Designing a minibinder against a Rheinheimera tetratricopeptide repeat protein

A tryptophan near the N-terminus marks this site on a tetratricopeptide repeat protein from Rheinheimera. It lies on a helical surface that runs from hydrophobic side chains through a group of amides to a cluster of glutamates and arginines. All structures and binding outcomes described here were predicted in silico, and none was measured.

Target sequence: MDTIEQWKHLIRHANSAFAHEHFQLAAALYQQAALLLAEAWPDYQQQIQAADSHHGQDSITLLIICFSISIQNLAETYARQQRWRRCLSTLNRSLTQVQQLQQTIPSAHPANVALLRESCNLRRELCRLSQLSAQPTPSSSGATMLPASPSVH

Starting binder, 68 residues: MVELIEIIMQVMFGGTEKAYRYLRDKYRSGEISKEDAKELANELLEKAEEEGDEEVIEKVKELMEEVS

Computed backbone of the complex, before any changes:
Amino acid sequence: MDTIEQWKHLIRHANSAFAHEHFQLAAALYQQAALLLAEAWPDYQQQIQAADSHHGQDSITLLIICFSISIQNLAETYARQQRWRRCLSTLNRSLTQVQQLQQTIPSAHPANVALLRESCNLRRELCRLSQLSAQPTPSSSGATMLPASPSVH
Amino acid sequence: MVELIEIIMQVMFGGTEKAYRYLRDKYRSGEISKEDAKELANELLEKAEEEGDEEVIEKVKELMEEVS
């Protein structure tokens, strides 16, 4: 099965779980979706160096976009669970991963454009969710020091 | 081209409010055509209606008027 088709199956399942407020399942599936794409990355990089440059360029761009969506949905899932440290660390780690990948791709390659754009998108989400995590709510403020009993409210 | 692909993927697989912001900004900046924006707004409206997100429904309808 094609990697993007496998990703679509995982993301649809994760989105359904998210919609039903099954956030532990949704987080696991979003993480699975992100891992699937990260594990496929070396094969896509090899295709960039191959003669089939048109297919490789489109495929790696799509993979980058799908990875970014997976991470953003995962972070939103952690935010809905009020797991703010996990939410923000997920975005920070993924931003680092995207920046590391940029170093392995020629600066003129279209994939580098996609990596730059998704870095900006991830930074934007990091900023938004950081601000949201700081907004005072009585239950949220009381629970931030000890996440011993995450609520699914 | 990268912009259109990402907007399509956001509409299909992302959060509806985030997808609305993305579509709005790309249309207003001229990065996507009026025809593409109209089609994607229709897709986003269907998704927002399915999810029952009344705030996003209103926002998308306003965007559709702006595009038409």
């Amino acid at each position: 099965m094609d990697t993007i088709e496998q990703w679509k199956h995982l993301i649809r399942h994760a989105n359904s779980a998210f919609a039903h407020e099954h956030f532990q399942l949704a987080a696991a599936l979003y993480q699975q979706a992100a891992l699937l794409l990260a594990e496929a990355w070396p094969d896509y990089q090899q295709q960039i160096q191959a003669a089939d440059s048109h297919h490789g360029q489109d495929s790696i761009t799509l993979l980058i976009i799908c990875f970014s969506i997976s991470i953003q949905n995962l972070a939103e899932t952690y935010a809905r669970q009020q797991r703010w440290r996990r939410c923000l660390s997920t975005l920070n780690r993924s931003l680092t991963q995207v920046q590391q990948l940029q170093q392995t791709i020629p600066s003129a390659h279209p994939a580098n454009v996609a990596l730059l754009r998704e870095s900006c998108n991830l930074r934007r989400e990091l900023c938004r969710l950081s601000q949201l995590s700081a907004q005072p709510t009585p239950s949220s403020s009381g629970a931030t020091m000890l996440p011993a009993s995450p609520s699914v409210h | 081209m990268v912009e259109l692909i990402e907007i399509i993927m956001q509409v299909m697989f992302g959060g509806t409010e985030k997808a609305y912001r993305y579509l709005r900004d790309k249309y207003r900046s001229g990065e996507i055509s009026k025809e593409d924006a109209k089609e994607l707004a229709n897709e986003l409206l269907e998704k927002a209606e399915e999810e029952g997100d009344e705030e996003v429904i209103e926002k998308v309808k306003e965007l559709m008027e702006e595009v038409s």

In the starting model, the binder's first helix laid M9 against the target's W7, L62 and I65, and Q10 against I69. From the following loop, F13 rested on the target's W7, K8, I11 and R12, while its backbone hydrogen-bonded to N15 and N73. The binder's second helix presented K18 to the target's Q72 and R21 to E125. Each candidate was made from the running best and compared with it.

1. G15P, in the binder's loop, was predicted to improve binding. Glycine had only grazed the target's N73, whereas proline packed against both N73 and F18. The binder's R21 also gained a salt bridge to the target's E76, though M9 lost contact with I65. Proline offers a compact nonpolar ring and restricts the backbone, so it may have both covered the aromatic surface and steadied the loop. This candidate became the running best.

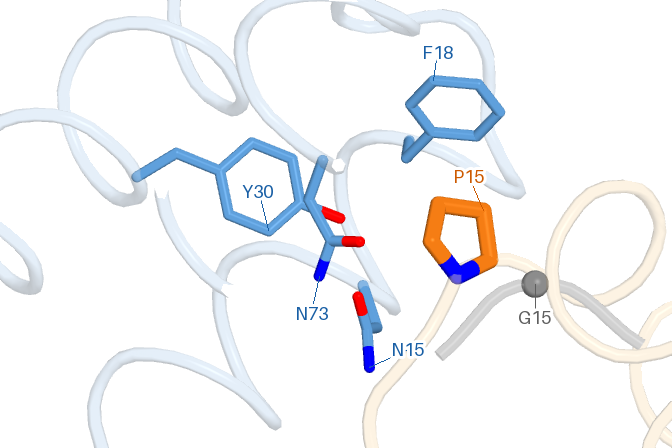
G15P beside the target's N15, F18, Y30 and N73, with the old side chain in gray, the new one in orange and target residues in blue. Here and below, any dashes link polar atoms that lie close in one sampled model; the text goes by what most predictions agree on, which may be fewer bonds.

2. With K18Q, in the second helix, computed binding went down sharply. Lysine had lain against the target's Q72 and hydrogen-bonded to N73, while glutamine made only a hydrogen bond to Q72. The binder's R21 also stopped packing on the target's R128. The loss of lysine's reach or positive charge probably mattered, and K18 was kept.

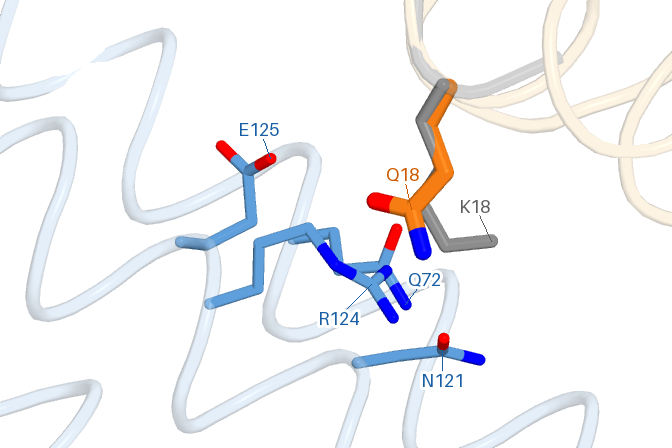
K18Q near the target's Q72, N121, R124 and E125, with the old binder laid onto the new pose.

3. K18Y ranked far lower and was dropped. The complex could not be modelled reliably, so there were no trustworthy contacts to compare. A rigid, uncharged ring may be a poor substitute for a flexible amine beside the target's Q72 and N73.

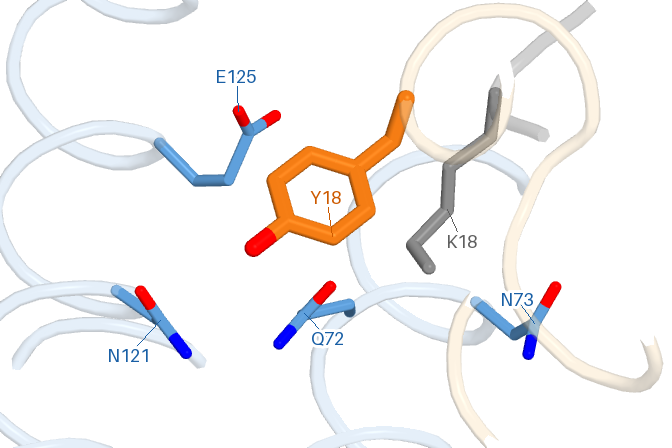
K18Y with the target's Q72, N73, N121 and E125.

4. The paired loop edits F13L and P15A were predicted to be severely damaging. The binder's placement became uncertain, and neither edit was kept. Both shrank side chains that had covered target surface, F13 around W7 and I11, and P15 at F18. Lost packing was a plausible cause, but the blame could not be divided between them.

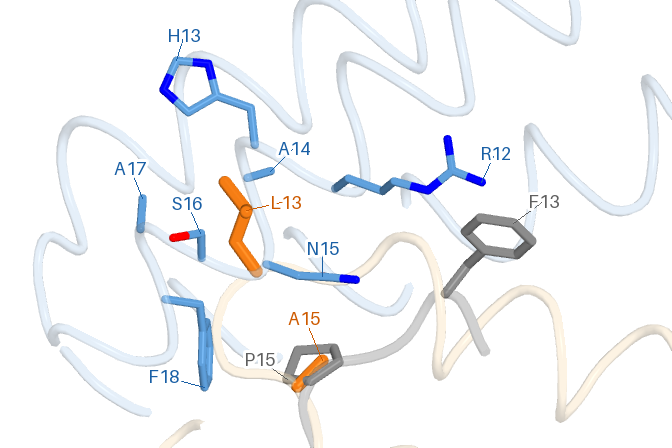
F13L and P15A laid onto the earlier design's pose, beside target residues R12 through F18.

5. Q10H, in the first helix, was predicted to stabilize the complex greatly. Histidine preserved glutamine's packing on the target's I69 and added a hydrogen bond to E118, while the binder's E6 lost its hydrogen bond to N121. An imidazole can lie against an aliphatic side chain and donate a hydrogen bond to a carboxylate, which likely suited this border between nonpolar and acidic surface. H10 joined P15 in the running best.

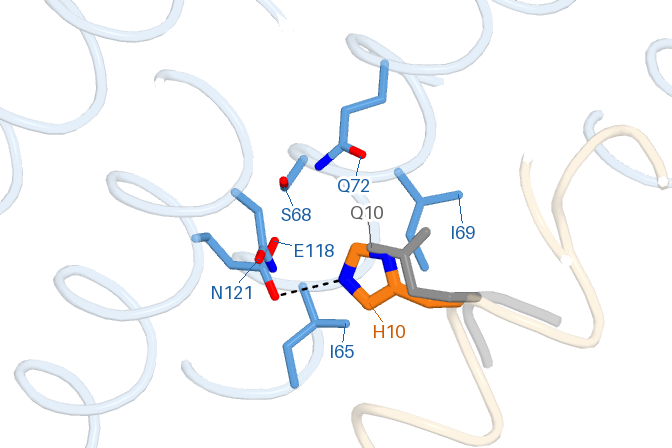
Q10H among the target's I65, S68, I69, Q72, E118 and N121.

6. P15F was predicted to impair binding heavily. Phenylalanine still packed on the target's F18 and N73, extended to E76 and made a backbone hydrogen bond to N73. However, the binder's R21 lost its salt bridge to E76, and K18 shifted from N73 toward Q72 and E125. The larger ring may have displaced R21 while giving up proline's backbone restraint. Proline stayed.

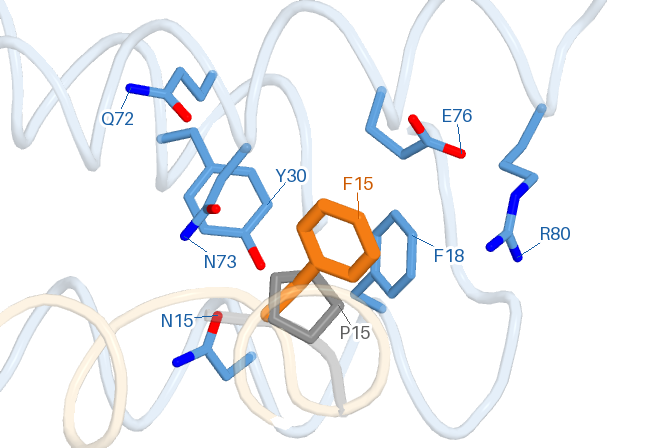
P15F with the target's N15, F18, Y30, Q72, N73, E76 and R80.

7. For the loop edit G14D, computed binding fell steeply. Like glycine, aspartate only brushed the target's N15 and N73, now with a light touch on I69, and the binder's K18 gained a hydrogen bond to Q72. These contacts did not explain the fall, although confining a carboxylate without a charged partner could be costly. The edit was discarded.

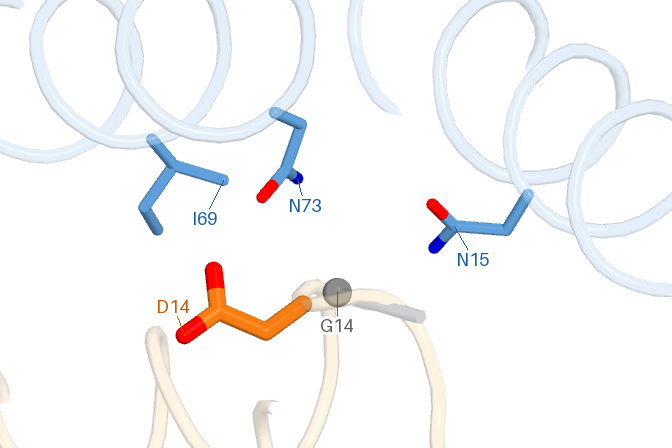
G14D next to the target's N15, I69 and N73.

8. P15G, a return to the starting residue, was predicted to destabilize the complex markedly. Glycine made a backbone hydrogen bond to the target's N73, but the packing on F18 and N73 vanished, as did the bridge from the binder's R21 to E76. This mirrored the first candidate and supported the idea that proline helped position the second helix. P15 was retained.

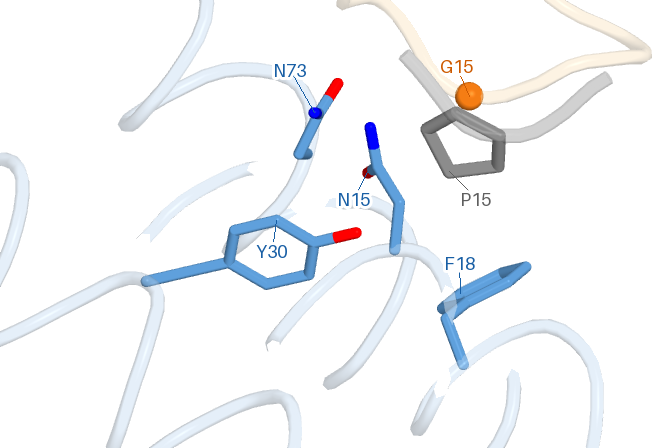
P15G facing the target's N15, F18, Y30 and N73.

9. Together, G14A in the loop and S29E in the second helix were predicted to be advantageous. Alanine stayed in glancing contact with the target's N15 and N73. Serine had had no stable partner, whereas glutamate formed a salt bridge with the target's R124. The binder's K18 also moved its hydrogen bond from N73 to Q72. The new charge pair was an appealing explanation, but alanine may also have stiffened the loop, and neither edit was tested alone. Both entered the running best.

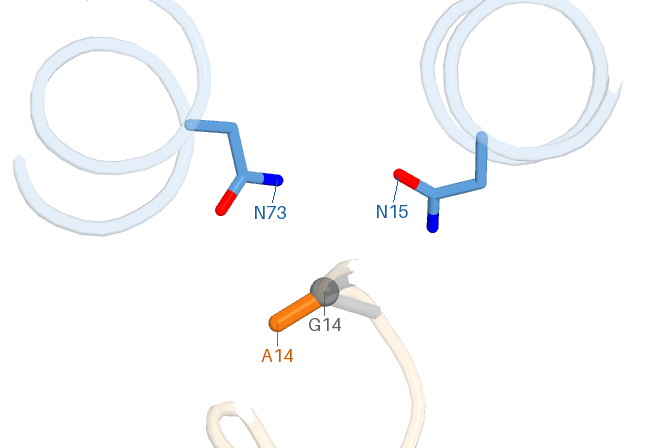
G14A alongside the target's N15 and N73.

10. A14L ranked much lower. Leucine skimmed the target's I69, Q72 and N73 without packing firmly. The binder's K18 left Q72 for a salt bridge with E125, close to the like-charged R128, and R21 lost E76. Taken with the aspartate result, this suggested that position 14 had room for only a very small residue. Alanine remained.

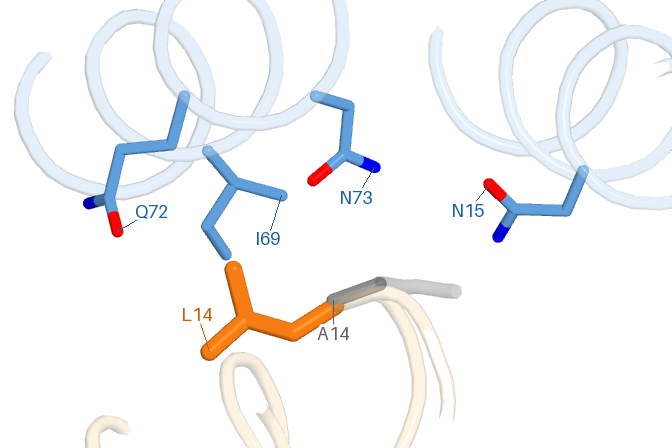
A14L with the target's N15, I69, Q72 and N73.

11. Combining H10E and F13Y was predicted to impair binding severely. Glutamate still packed on the target's I69, but replaced the hydrogen bond to E118 with an encounter between two negative charges. Tyrosine kept phenylalanine's contacts and added a hydrogen bond to the target's R12. Repulsion at position 10 was the likelier cause, though a cost from the tyrosine could not be excluded. Both edits were rejected.

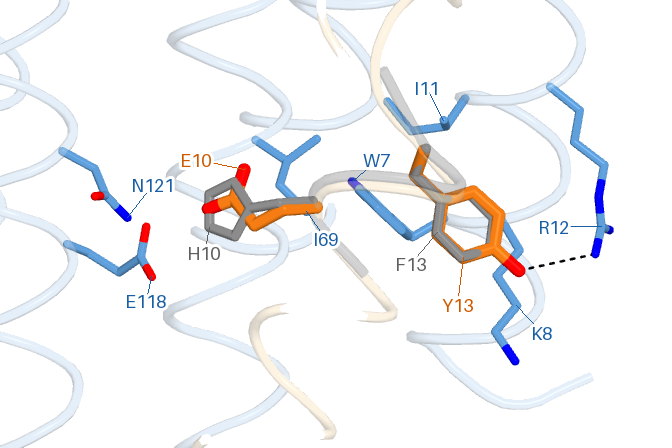
F13Y and H10E among the target's W7, K8, I11, R12, I69, E118 and N121.

12. M9F in the first helix and E51Q in the third were predicted to be tolerated, with essentially no change. Phenylalanine kept methionine's packing on the target's W7 and L62 and also reached K8 and C66. Glutamine rested on the target's A19 just as glutamate had. The hydrophobic patch apparently accepted a ring without rewarding the extra contact, and the running best was unchanged.

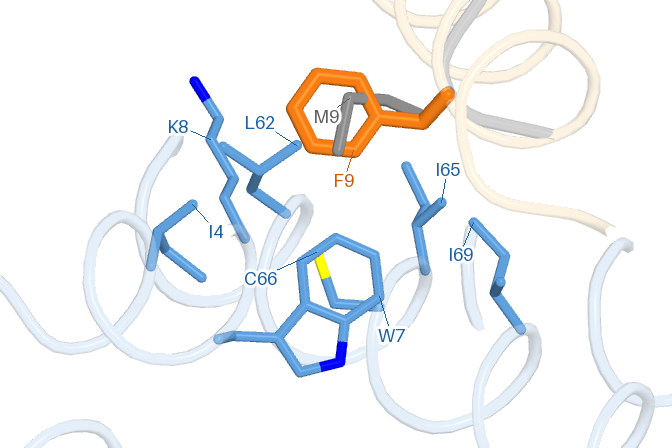
M9F against the target's I4, W7, K8, L62, I65, C66 and I69.

13. With K18R and S68G, computed binding stayed about level. Arginine preserved lysine's packing and hydrogen bond at the target's Q72 and added a hydrogen bond to N73. The binder's last residue had no lasting target contact as either serine or glycine. Set against glutamine and tyrosine, this pointed to a preference for a long, positive side chain at position 18. Neither edit was carried forward.

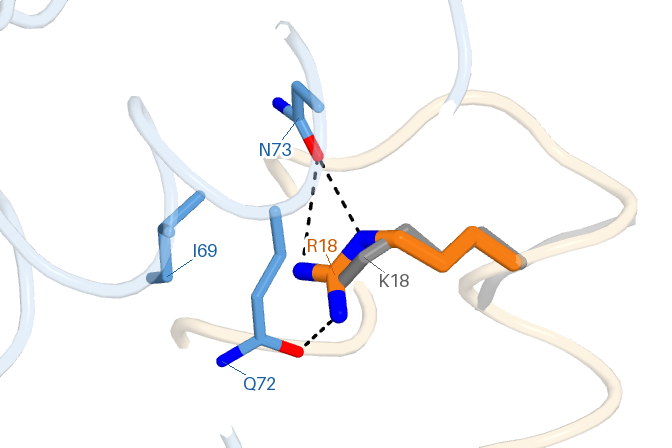
K18R near the target's I69, Q72 and N73.

14. The candidate with M9V and R21Y ranked far lower and was set aside. It yielded no dependable binding arrangement. Valine may have been too short to reach the target's W7 and L62, and tyrosine could not reproduce arginine's salt bridge to E76. Either change, or both, could have been responsible.

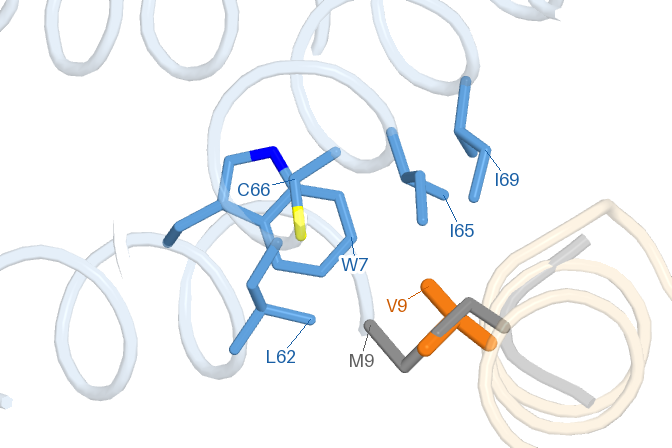
M9V with the target's W7, L62, I65, C66 and I69.

15. E3Y in the first helix and D25E in the second left the ranking about the same. Faint contacts became firmer: tyrosine packed on the target's R117, and the longer glutamate packed on R124 and formed a salt bridge with it. The binder's M1 also settled against the target's T61 and L62. These additions may have been too peripheral to matter, especially as the binder's E29 already paired with R124. The edits were not adopted.

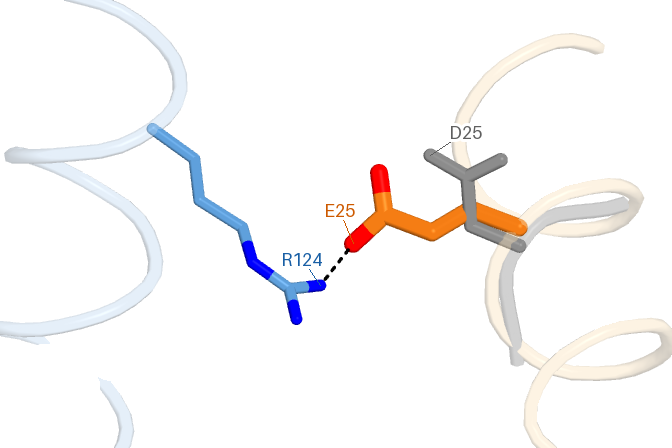
D25E beside the target's R124.

16. M9F with R21W was predicted to destabilize the complex. Phenylalanine made the same contacts as in candidate 12, but tryptophan gave up the bridge to the target's E76 and packed on P147 near the target's C-terminus. The binder shifted, its E29 parted from R124, and its K18 traded packing on Q72 for a salt bridge to E125. Since M9F had appeared harmless earlier, R21W was the more probable cause. The running best stood.

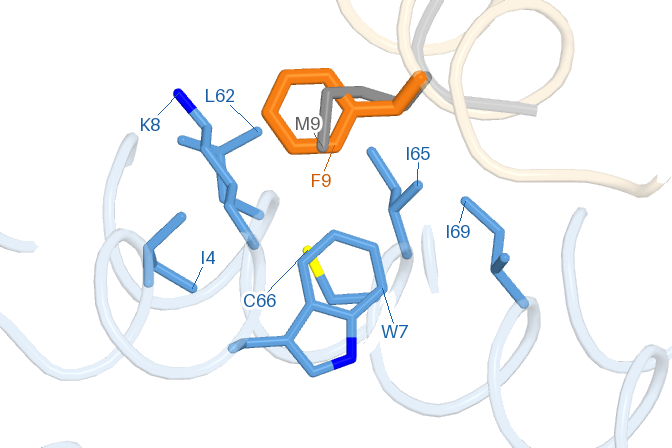
M9F surrounded by the target's I4, W7, K8, L62, I65, C66 and I69.

17. With R21N alone, computed binding went down. The short, neutral asparagine found no consistent partner, so the bridge to the target's E76 was lost. Again the binder's E29 separated from R124 and K18 paired with E125. Arginine's contribution seemed to outweigh any repulsion from the target's nearby R128, and it was kept.

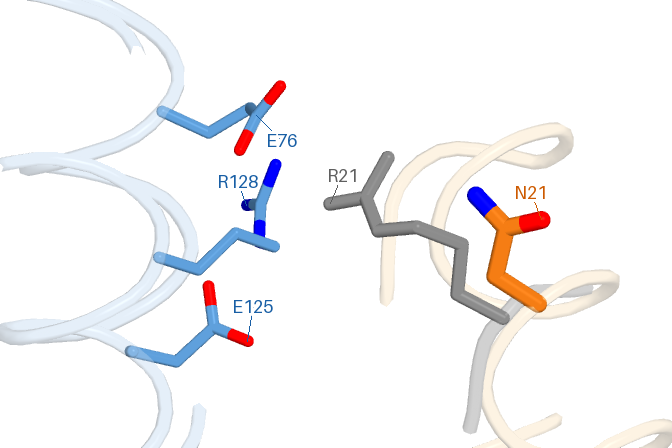
R21N near the target's E76, E125 and R128.

18. R21K was predicted to be highly damaging. Despite its positive charge, lysine held no stable target contact. The binder's E29 lost R124, and K18 gave up packing on Q72 while pairing with E125. Arginine's longer reach and broad guanidinium group were probably needed to engage E76, though the contacts did not clearly explain why lysine cost more than asparagine. R21 stayed.

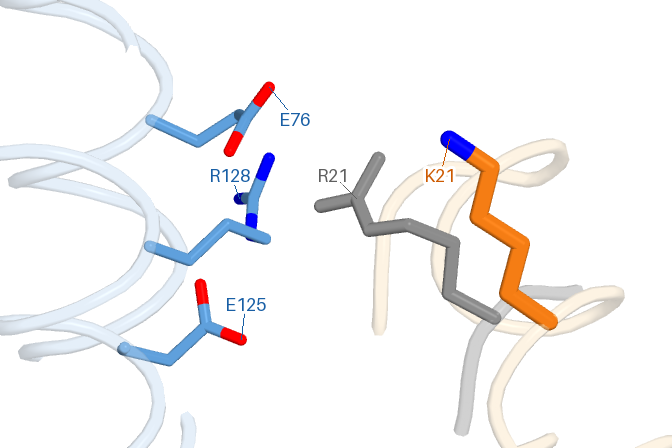
R21K with the target's E76, E125 and R128.

The best design overall was candidate 9, which carried Q10H, G14A, G15P and S29E. It ranked far higher than the start, and its interface was predicted with confidence.

Final binder: MVELIEIIMHVMFAPTEKAYRYLRDKYREGEISKEDAKELANELLEKAEEEGDEEVIEKVKELMEEVS

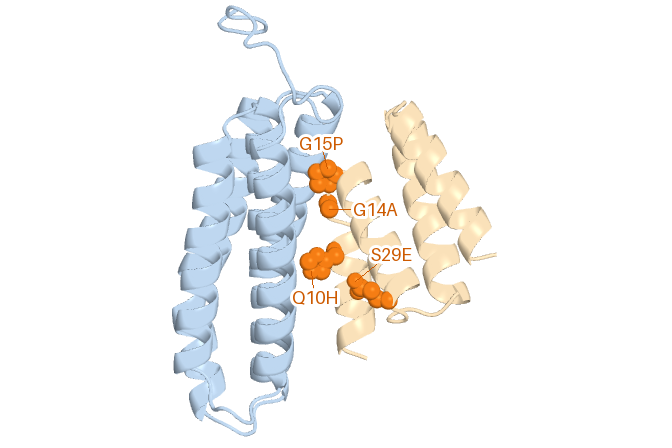
The final complex, with the target in pale blue, the binder in pale orange and the side chains that differ from the start as orange spheres.

For this target, the predictions favored an interface carried by the end of the binder's first helix, the loop and one face of the second helix. Position 9 suited a sizeable hydrophobic residue, methionine or phenylalanine, against the target's W7 and L62. Position 10 did best with histidine, lying on the target's I69 and bonding to E118. In the loop, the favored pattern was phenylalanine at 13 over the target's W7 and I11, a very small residue at 14, and proline at 15 against the target's F18 and N73. The second helix suited lysine or arginine at 18 beside the target's Q72, specifically arginine at 21 for E76, and possibly glutamate at 29 for R124.

The predictions argued against larger or acidic residues at 14, replacing the proline at 15, neutral residues at 18 and every substitute tried at 21. On the weaker evidence of paired edits, they also disfavored an acid facing the target's E118 and smaller side chains at 9 or 13. Extra contacts at the edges brought no computed gain, and contacts gained at the expense of the bridge between the binder's R21 and the target's E76 consistently came with weaker predicted binding.